# Shaping a minibinder against a leucine-rich repeat protein

Target, a leucine rich repeat-containing protein from Candidatus Electronema aureum: MSKEEALRRIKEAAETGATELNLDFQKLTELPLELFQLTNLTCLALVHNHLTSLPPEIVQLTNLRELWLYGNPLTSPPIEIAYKGIKAIREYFAAAKEGTKE

Starting minibinder, 94 residues: DLYFEEEDYEDISDALEDIIEIVKDEPELVEKLEELREMVEAREIDAEEFIEIIEEAQELAEERLRSARMRKIIKRLLTALLNYVKRVQERNAQ

Predicted complex (target, then binder):
Amino acid sequence: MSKEEALRRIKEAAETGATELNLDFQKLTELPLELFQLTNLTCLALVHNHLTSLPPEIVQLTNLRELWLYGNPLTSPPIEIAYKGIKAIREYFAAAKEGTKE
Amino acid sequence: DLYFEEEDYEDISDALEDIIEIVKDEPELVEKLEELREMVEAREIDAEEFIEIIEEAQELAEERLRSARMRKIIKRLLTALLNYVKRVQERNAQ
């Protein structure tokens, strides 16, 4: 697994305050929780990993403007929403929260 | 010397198949991508040749794809593949 390499890149991004993080081709089946503390990110690349879902914590990355997810076997959010970009993904998770409030 | 694990070959092959399906109406681009797929299937990847063919595919995509959206998507996917191959090269330097 390339989880160790992904964690190294996340740590470096945290230490440098990076606005872009590339985790393409890291064989990830899930996102490390450390990723969601990188609130300076504007671009996150996750092309060709093994992700079946995005955790709702992705919305904590409030500065994110580009999220690249091609080549992942996503079922949640549905792929047609994921490929529309981070705005659609945030709306997807906001709708799920609204349902539980009621 | 370029060294790939079996899972790496599978991931590269899957990426190439995805790109080929997206650009299937552009035969020159498909031909370039098929050259890459043949190297992967033979498990005989020459890093410089592979990178050169990816770069040629990027140029063809910019020249042949009429949709700005499609050009951006294909450029991103080919760049991801290029960066991955270069990362494996760096691994071999250790």
């Amino acid at each position: 697994m390339s989880k160790e390499e992904a964690l190294r890149r996340i740590k470096e991004a945290a230490e440098t305050g990076a606005t872009e993080l590339n985790l393409d081709f890291q064989k990830l089946t899930e996102l490390p929780l450390e990723l969601f503390q990188l609130t300076n990110l504007t671009c996150l690349a996750l092309v060709h990993n093994h992700l079946t879902s995005l955790p709702p914590e992705i919305v904590q990355l409030t500065n994110l403007r580009e999220l690249w997810l091609y080549g992942n076997p996503l079922t949640s959010p549905p792929i047609e929403i994921a490929y529309k970009g981070i705005k659609a993904i945030r709306e997807y998770f906001a709708a799920a929260k609204e349902g539980t409030k009621e | 010397d370029l060294y790939f694990e079996e899972e790496d070959y599978e991931d590269i092959s899957d990426a190439l198949e995805d790109i080929i399906e997206i650009v299937k109406d552009e035969p020159e681009l498909v031909e370039k991508l098929e050259e890459l797929r043949e190297m992967v299937e033979a498990r005989e990847i020459d890093a410089e040749e592979f990178i050169e063919i990816i770069e040629e595919a990027q140029e063809l995509a910019e020249e042949r794809l009429r949709s700005a959206r499609m050009r951006k998507i294909i450029k991103r996917l080919l760049t991801a593949l290029l960066n991955y191959v270069k990362r494996v090269q760096e691994r071999n330097a250790q």

The site spanned strands bearing target Glu66 and Trp68, and loops bearing target Asp24, Phe25, Lys27, Val47, His48, His50, Tyr70 and Gly71. Target helices added Arg9 and Tyr83. The binder faced this surface with its helices 1 and 4.

All structures here were computed, so every effect on binding is a prediction rather than a measurement. Each design was made from the best one so far, called the template, and compared with it.

## Design 1

According to the structural model, Arg69→Leu, Arg76→Ala and Leu77→Ala in helix 4 decreased binding. Binder Arg76 had paired with target Glu66 and rested on target Trp68, Leu77 had covered target Val47 and Tyr70, and Arg69 had only grazed target Tyr83. The short alanines probably left that surface uncovered, although the variant could not be placed reliably.

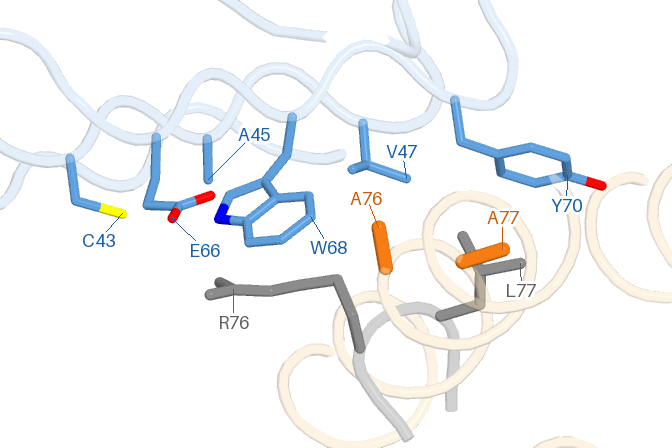
Arg76→Ala and Leu77→Ala near target Val47, Glu66, Trp68 and Tyr70, with old side chains gray, new ones orange and target residues blue. In every panel, a dashed line is a polar contact in that particular model; the discussion ignores those that don't recur across predictions.

## Design 2

With Asp11→Glu in helix 1, the binder was predicted to bind more strongly than the template. The aspartate had touched target Phe25 and formed a salt bridge with target Lys27. Glutamate lay against both and hydrogen-bonded to target His48 and His50, while its backbone also bonded to that His48. Binder Leu81 gained contact with target Phe25 as well. The extra methylene probably brought the carboxylate within reach of the histidines. This design became the template.

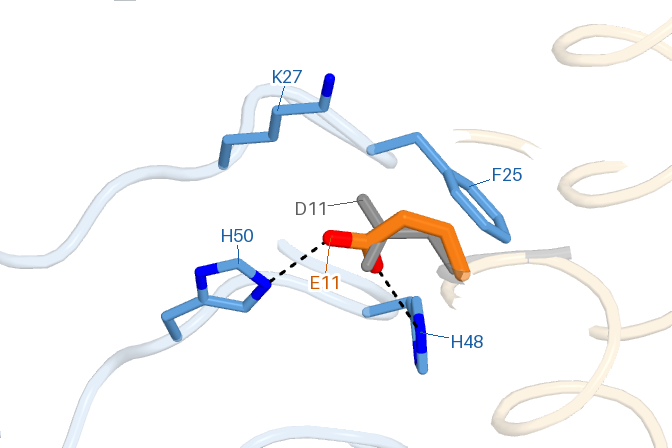
Asp11→Glu with target Phe25, Lys27, His48 and His50.

## Design 3

The variant with Ile73→Leu, Leu77→Val and Arg87→Thr in helix 4 was modeled as a far weaker binder. Binder residue 73 shifted from target Tyr70 to Trp68, while the smaller Val77 still met target Val47 and Tyr70. Threonine removed a positive charge near target Arg9 but found no lasting partner, and binder Leu81 left target Phe25. Looser packing may have outweighed any relief from repulsion.

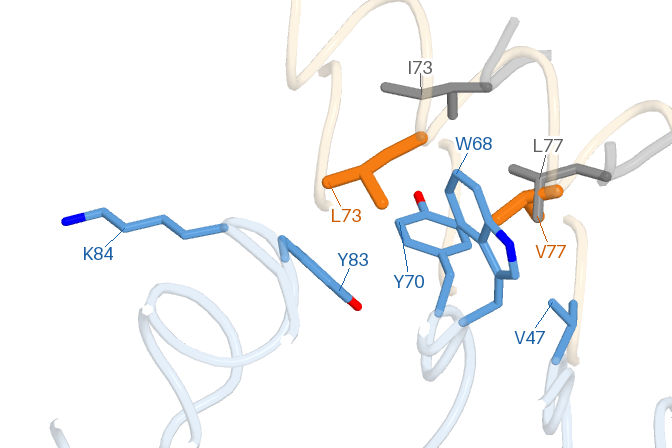
Leu77→Val and Ile73→Leu with target Val47, Trp68 and Tyr70.

## Design 4

Carrying Glu11→Asp in helix 1 and Lys72→Met, Leu81→Lys and Arg87→Glu in helix 4, the binder was expected to bind far worse than the template. No dependable complex emerged. The substitutions shortened the side chain that had reached the target histidines, removed binder Lys72's salt bridge to target Glu66, and put a charge where Leu81 had touched target Phe25. Any of these could have masked the effect of reversing the charge near target Arg9.

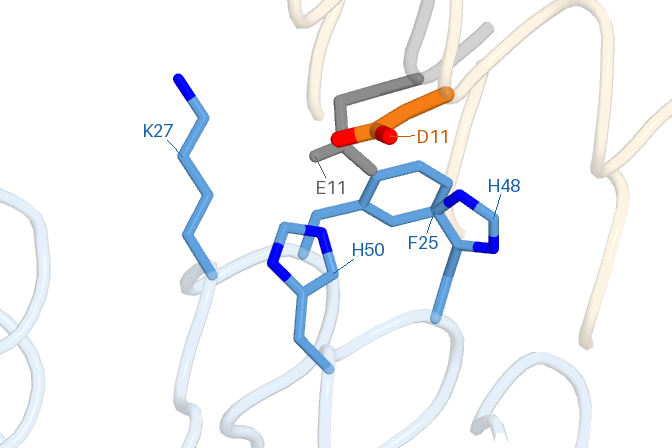
Glu11→Asp, overlaid on the earlier design's pose, with target Phe25, Lys27, His48 and His50.

## Design 5

In the model, Arg87→Lys in helix 4 decreased binding. Both side chains placed a positive charge close to target Arg9, so lysine did nothing to remove that mismatch. The contacts did not explain why it fared worse than arginine.

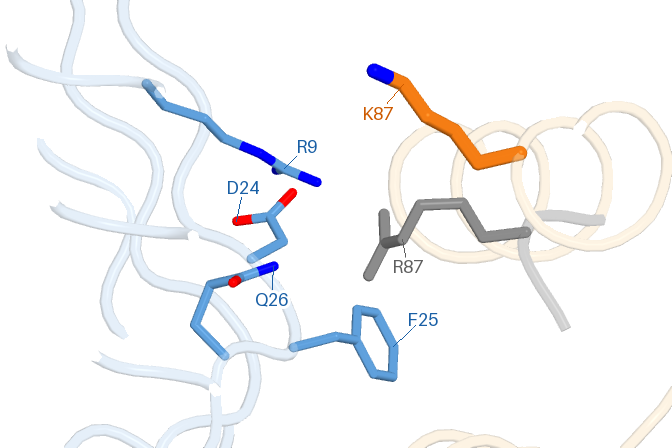
Arg87→Lys with target Arg9, Asp24, Phe25 and Gln26.

## Design 6

With Arg76→Trp, Ala80→Ile, Tyr84→Leu and Arg87→Trp in helix 4, predicted binding was far weaker than the template's. Binder Ala80 had fitted against target Asp24, Phe25 and Val47, between Arg76 on target Trp68 and Tyr84 on target Phe25. Added bulk may have crowded this face of the helix, but the model settled on no clear arrangement.

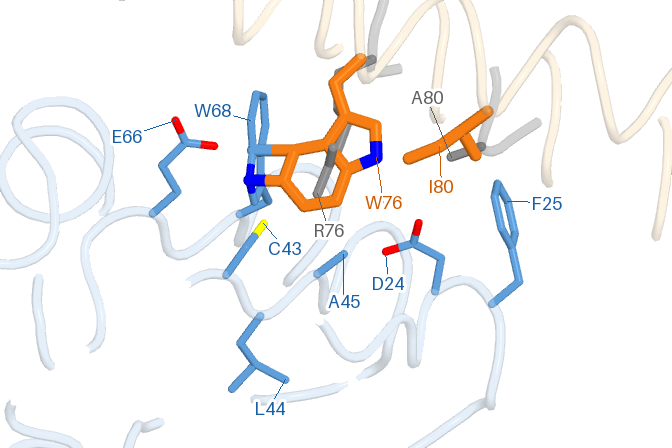
Arg76→Trp and Ala80→Ile with target Asp24, Phe25, Glu66 and Trp68.

## Design 7

The variant combining Lys32→Arg in helix 2 with Lys72→Arg, Leu77→Ile and Tyr84→Leu in helix 4 was computed to be much the weaker binder. Its position on the target was uncertain. Binder Lys32 had made no stable contact, whereas Lys72 had engaged target Glu66 and Trp68, Leu77 target Val47 and Tyr70, and Tyr84 target Phe25. Since every charge was preserved, altered shape or the lost aromatic ring seemed the likelier cause.

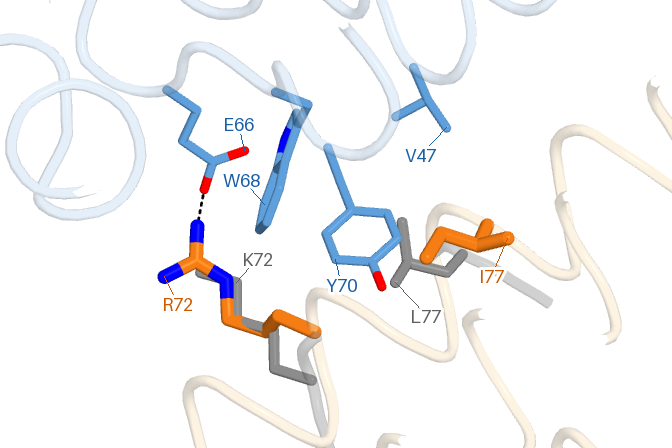
Lys72→Arg and Leu77→Ile with target Val47, Glu66, Trp68 and Tyr70.

## Design 8

Carrying Ala15→Lys in helix 1 and Ala80→Met, Tyr84→Leu and Arg87→Asp in helix 4, the binder was predicted to bind far worse. Its Ala15, Ala80 and Tyr84 had all bordered target Phe25. A new charge, a longer side chain and a missing ring may together have spoiled that enclosure, though there was no trustworthy complex to inspect.

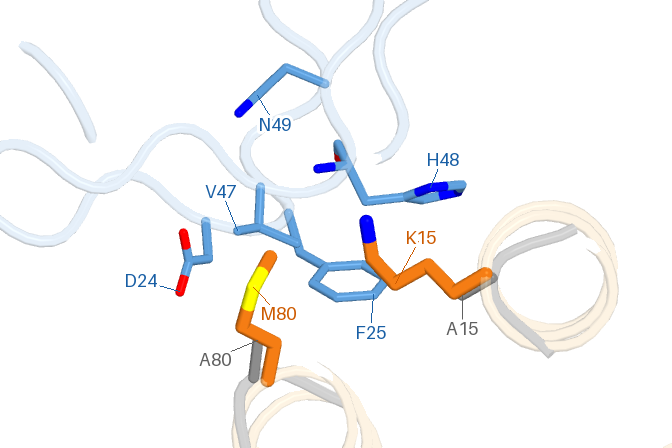
Ala80→Met and Ala15→Lys, overlaid on the earlier design's pose, with target Asp24, Phe25, Val47 and His48.

## Design 9

According to the model, Glu11→Ser in helix 1 decreased binding. Serine still touched target Phe25 but lost the contact with target Lys27 and the hydrogen bonds to target His48 and His50. Binder Leu81 also slipped off target Phe25. Like aspartate, serine appeared too short to span the histidines.

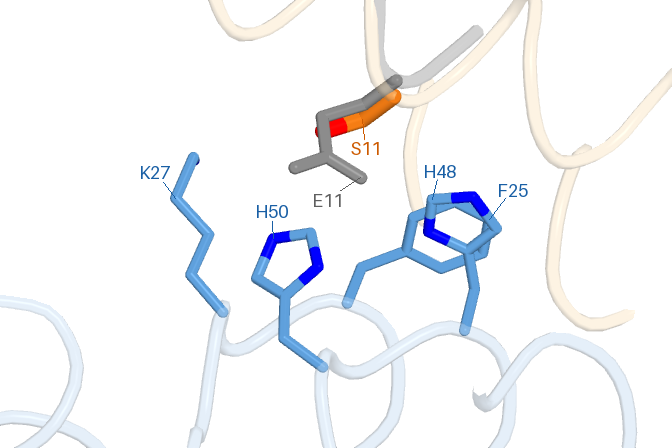
Glu11→Ser with target Phe25, Lys27, His48 and His50.

## Design 10

With Ala15→Phe and Asp18→Phe in helix 1 and Glu26→Asp in a loop, the binder was computed to bind more strongly. Its Phe15 kept alanine's contacts with target Phe25 and His48 and added target Val47. Binder Asp18 had hardly reached the surface, but Phe18 lay against target Tyr70, Gly71 and Tyr83. Residue 26 of the binder stayed out of contact.

Elsewhere, binder Asp8 paired with target Lys27, while Ile22 left target Tyr70 and Leu81 left target Phe25. The rings probably helped by burying nonpolar surface, though neither was introduced alone. This design became the template.

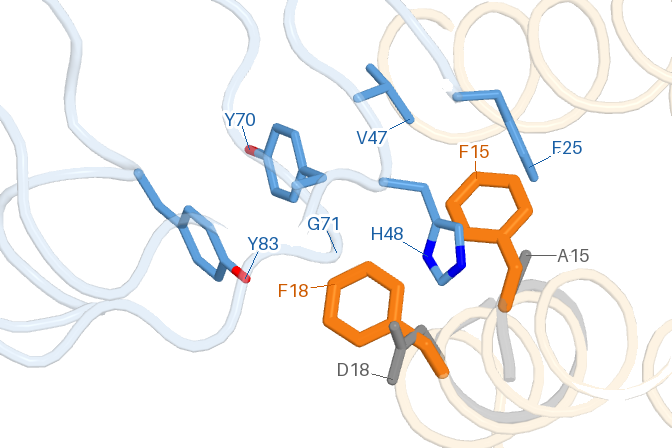
Ala15→Phe and Asp18→Phe with target Phe25, Val47, His48, Tyr70, Gly71 and Tyr83.

## Design 11

The variant with Glu7→Asp, Glu17→Asp and Ile22→Arg in helix 1 and Arg87→Glu in helix 4 was the stronger binder in the model. Its Glu87 formed a salt bridge with target Arg9, where like charges had faced each other, and its Arg22 reached target Tyr70. Binder Asp7 kept the bridge to target Lys27, and residue 17 remained without a partner. Turning repulsion into attraction was a plausible source of the gain, but was not tested separately. All four substitutions passed into the new template.

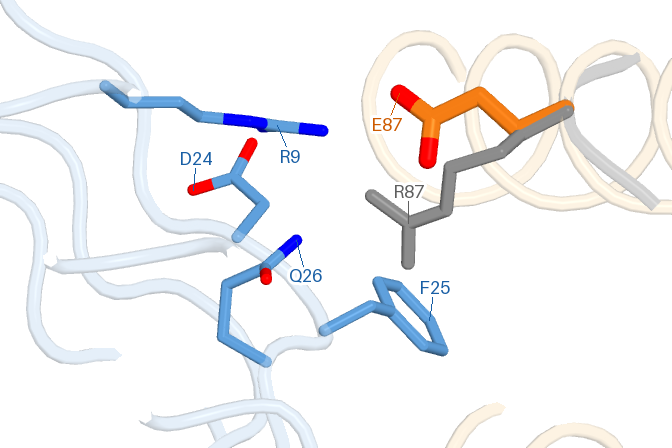
Arg87→Glu with target Arg9, Asp24, Phe25 and Gln26.

## Design 12

Carrying Phe18→Asp in helix 1, Leu60→Val in helix 3 and Glu87→Arg in helix 4, the binder was expected to bind far worse. Aspartate gave up the ring's hold on target Tyr70 and Gly71, and arginine replaced the bridge to target Arg9 with like charges. Binder residue 60 had no lasting contact in either form. Binder Arg69, Leu77 and Ala80 each lost an interaction too, suggesting that the disturbance spread along helix 4.

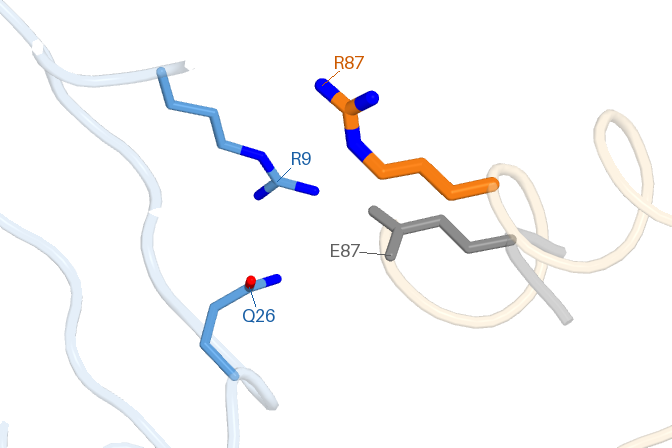
Glu87→Arg with target Arg9 and Gln26.

## Design 13

In the model, Glu11→Gln, Phe15→Leu and Phe18→Trp in helix 1 sharply decreased binding. Glutamine only brushed the target histidines despite matching glutamate's length, which hinted that charge mattered as well as reach. Leucine retained only target His48, tryptophan retained only target Tyr70, and binder Arg22 came away from that tyrosine. The loss could not be assigned to one substitution.

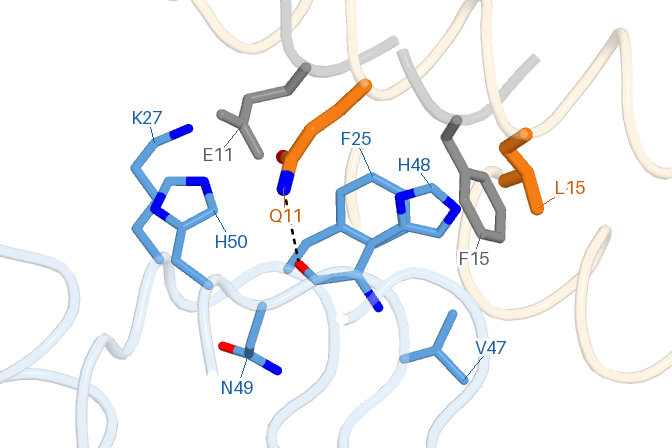
Glu11→Gln and Phe15→Leu with target Phe25, Lys27, Val47, His48 and His50.

## Design 14

With Asp7→Glu, Phe15→Ile and Phe18→Glu in helix 1, computed binding was far weaker than the template's. Binder Glu7 preserved the bridge to target Lys27, but Ile15 held only target Phe25, and Glu18 merely skimmed target Gly71 and Tyr83. Binder Glu11 lost part of its bonding to the histidines, and Leu77 left target Val47. The two rings may therefore have helped to seat their neighbors.

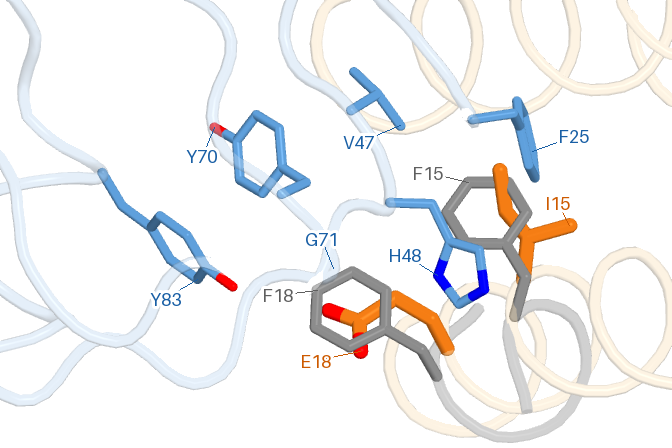
Phe15→Ile and Phe18→Glu with target Phe25, Val47, His48, Tyr70, Gly71 and Tyr83.

## Design 15

The variant with Asp7→Tyr and Glu11→Arg in helix 1 and Arg69→Tyr and Lys72→Trp in helix 4 was predicted to be a far weaker binder. It had no well-defined bound position. The old side chains had supplied salt bridges to target Lys27 and Glu66, and hydrogen bonds to the target's histidines and Tyr83 backbone. Besides disrupting these, the substitutions may have set binder Arg11 against the like charge of target Lys27.

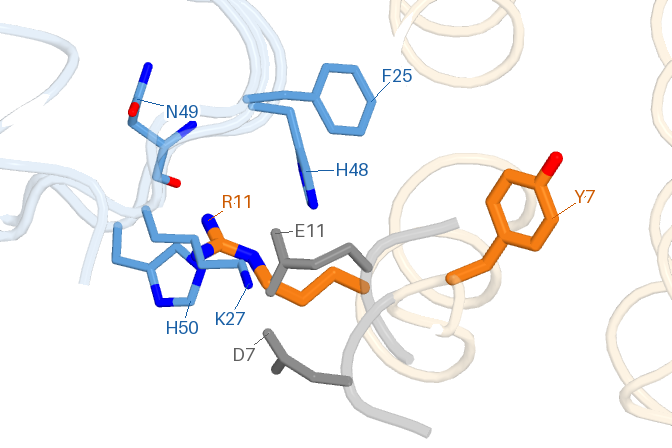
Glu11→Arg and Asp7→Tyr, overlaid on the earlier design's pose, with target Phe25, Lys27, His48 and His50.

## Design 16

Carrying Phe18→Met in helix 1, the binder bound worse than the template in the model. Methionine still touched target Tyr70 and Gly71, but binder Glu11 lost a hydrogen bond to target His48. A flexible chain probably supported the helix less well than a flat, rigid ring, even with the same partners.

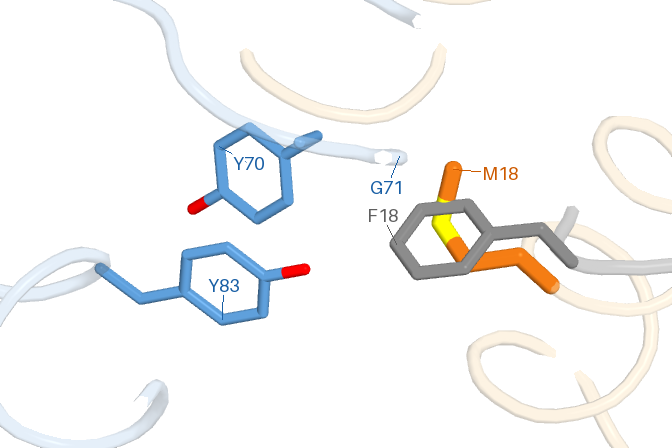
Phe18→Met with target Tyr70, Gly71 and Tyr83.

## Design 17

According to the model, Asp7→Phe in helix 1 left binding essentially unaffected. The salt bridge to target Lys27 disappeared, and the ring found no steady partner. That bridge apparently contributed little, as is common for ion pairs exposed to water. The template kept Asp7.

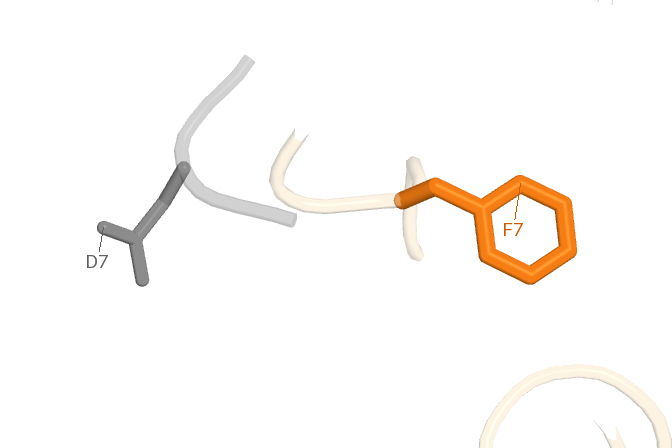
Asp7→Phe, with the old binder overlaid on the new pose and no target residue near enough to draw.

## Design 18

With Glu11→Ser, Phe18→Tyr and Arg22→Met in helix 1 and Arg76→Met in helix 4, the binder was expected to bind far more weakly. Serine kept only a hydrogen bond to target His48. Binder Tyr18 touched target Gly71 but lost target Tyr70, which Met22 scarcely reached. Binder Met76 stayed on target Trp68 without arginine's salt bridge to target Asp24, and Arg69 released the backbone of target Tyr83. These losses probably added up across both helices.

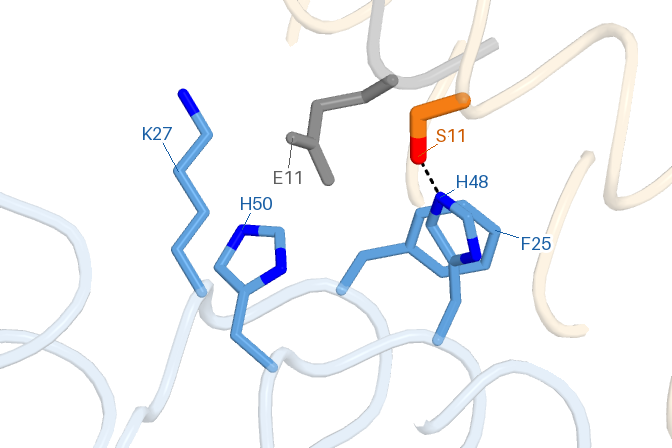
Glu11→Ser with target Phe25, Lys27, His48 and His50.

## What the target wants from a binder

Design 11 was the best overall, with a confidently modeled interface and far better predicted binding than the start. It carried Glu7→Asp, Asp11→Glu, Ala15→Phe, Glu17→Asp, Asp18→Phe, Ile22→Arg, Glu26→Asp and Arg87→Glu.

Final sequence: DLYFEEDDYEEISDFLDFIIERVKDDPELVEKLEELREMVEAREIDAEEFIEIIEEAQELAEERLRSARMRKIIKRLLTALLNYVKEVQERNAQ

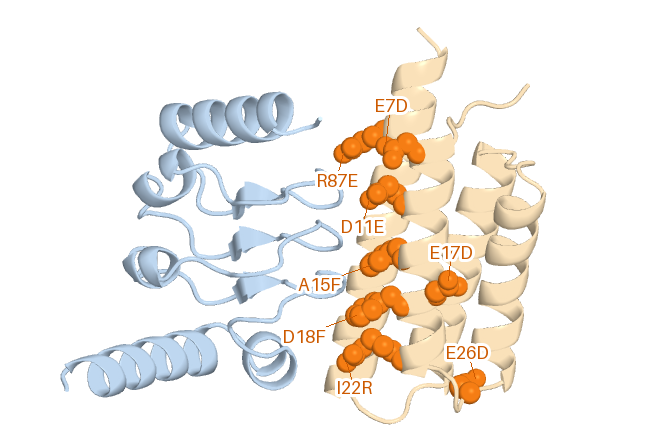
The final complex, with the target pale blue, the binder pale orange and side chains that differ from the start as orange spheres.

On binder helix 1, the predictions favored glutamate at 11, reaching target His48 and His50, and phenylalanine at 18, against target Tyr70 and Gly71. Single substitutions supported both. Combined substitutions pointed to phenylalanine at 15, over target Phe25, Val47 and His48, and arginine at 22, on target Tyr70. Binder position 7 tolerated losing its charge.

On helix 4, where the evidence came mostly from combinations, the predictions favored glutamate at 87 opposite target Arg9, and long basic side chains at 72 and 76 that lay on target Trp68 and paired with target Glu66 and Asp24. They also favored keeping binder Ile73, Leu77, a small Ala80 and an aromatic Tyr84 along the patch formed by target Tyr70, Val47 and Phe25.

The changes to avoid, on these predictions, were shortening or neutralizing binder Glu11, replacing the phenylalanines at 15 and 18, placing a positive charge beside target Arg9, and trimming or enlarging several side chains at once on the closely fitted face of helix 4.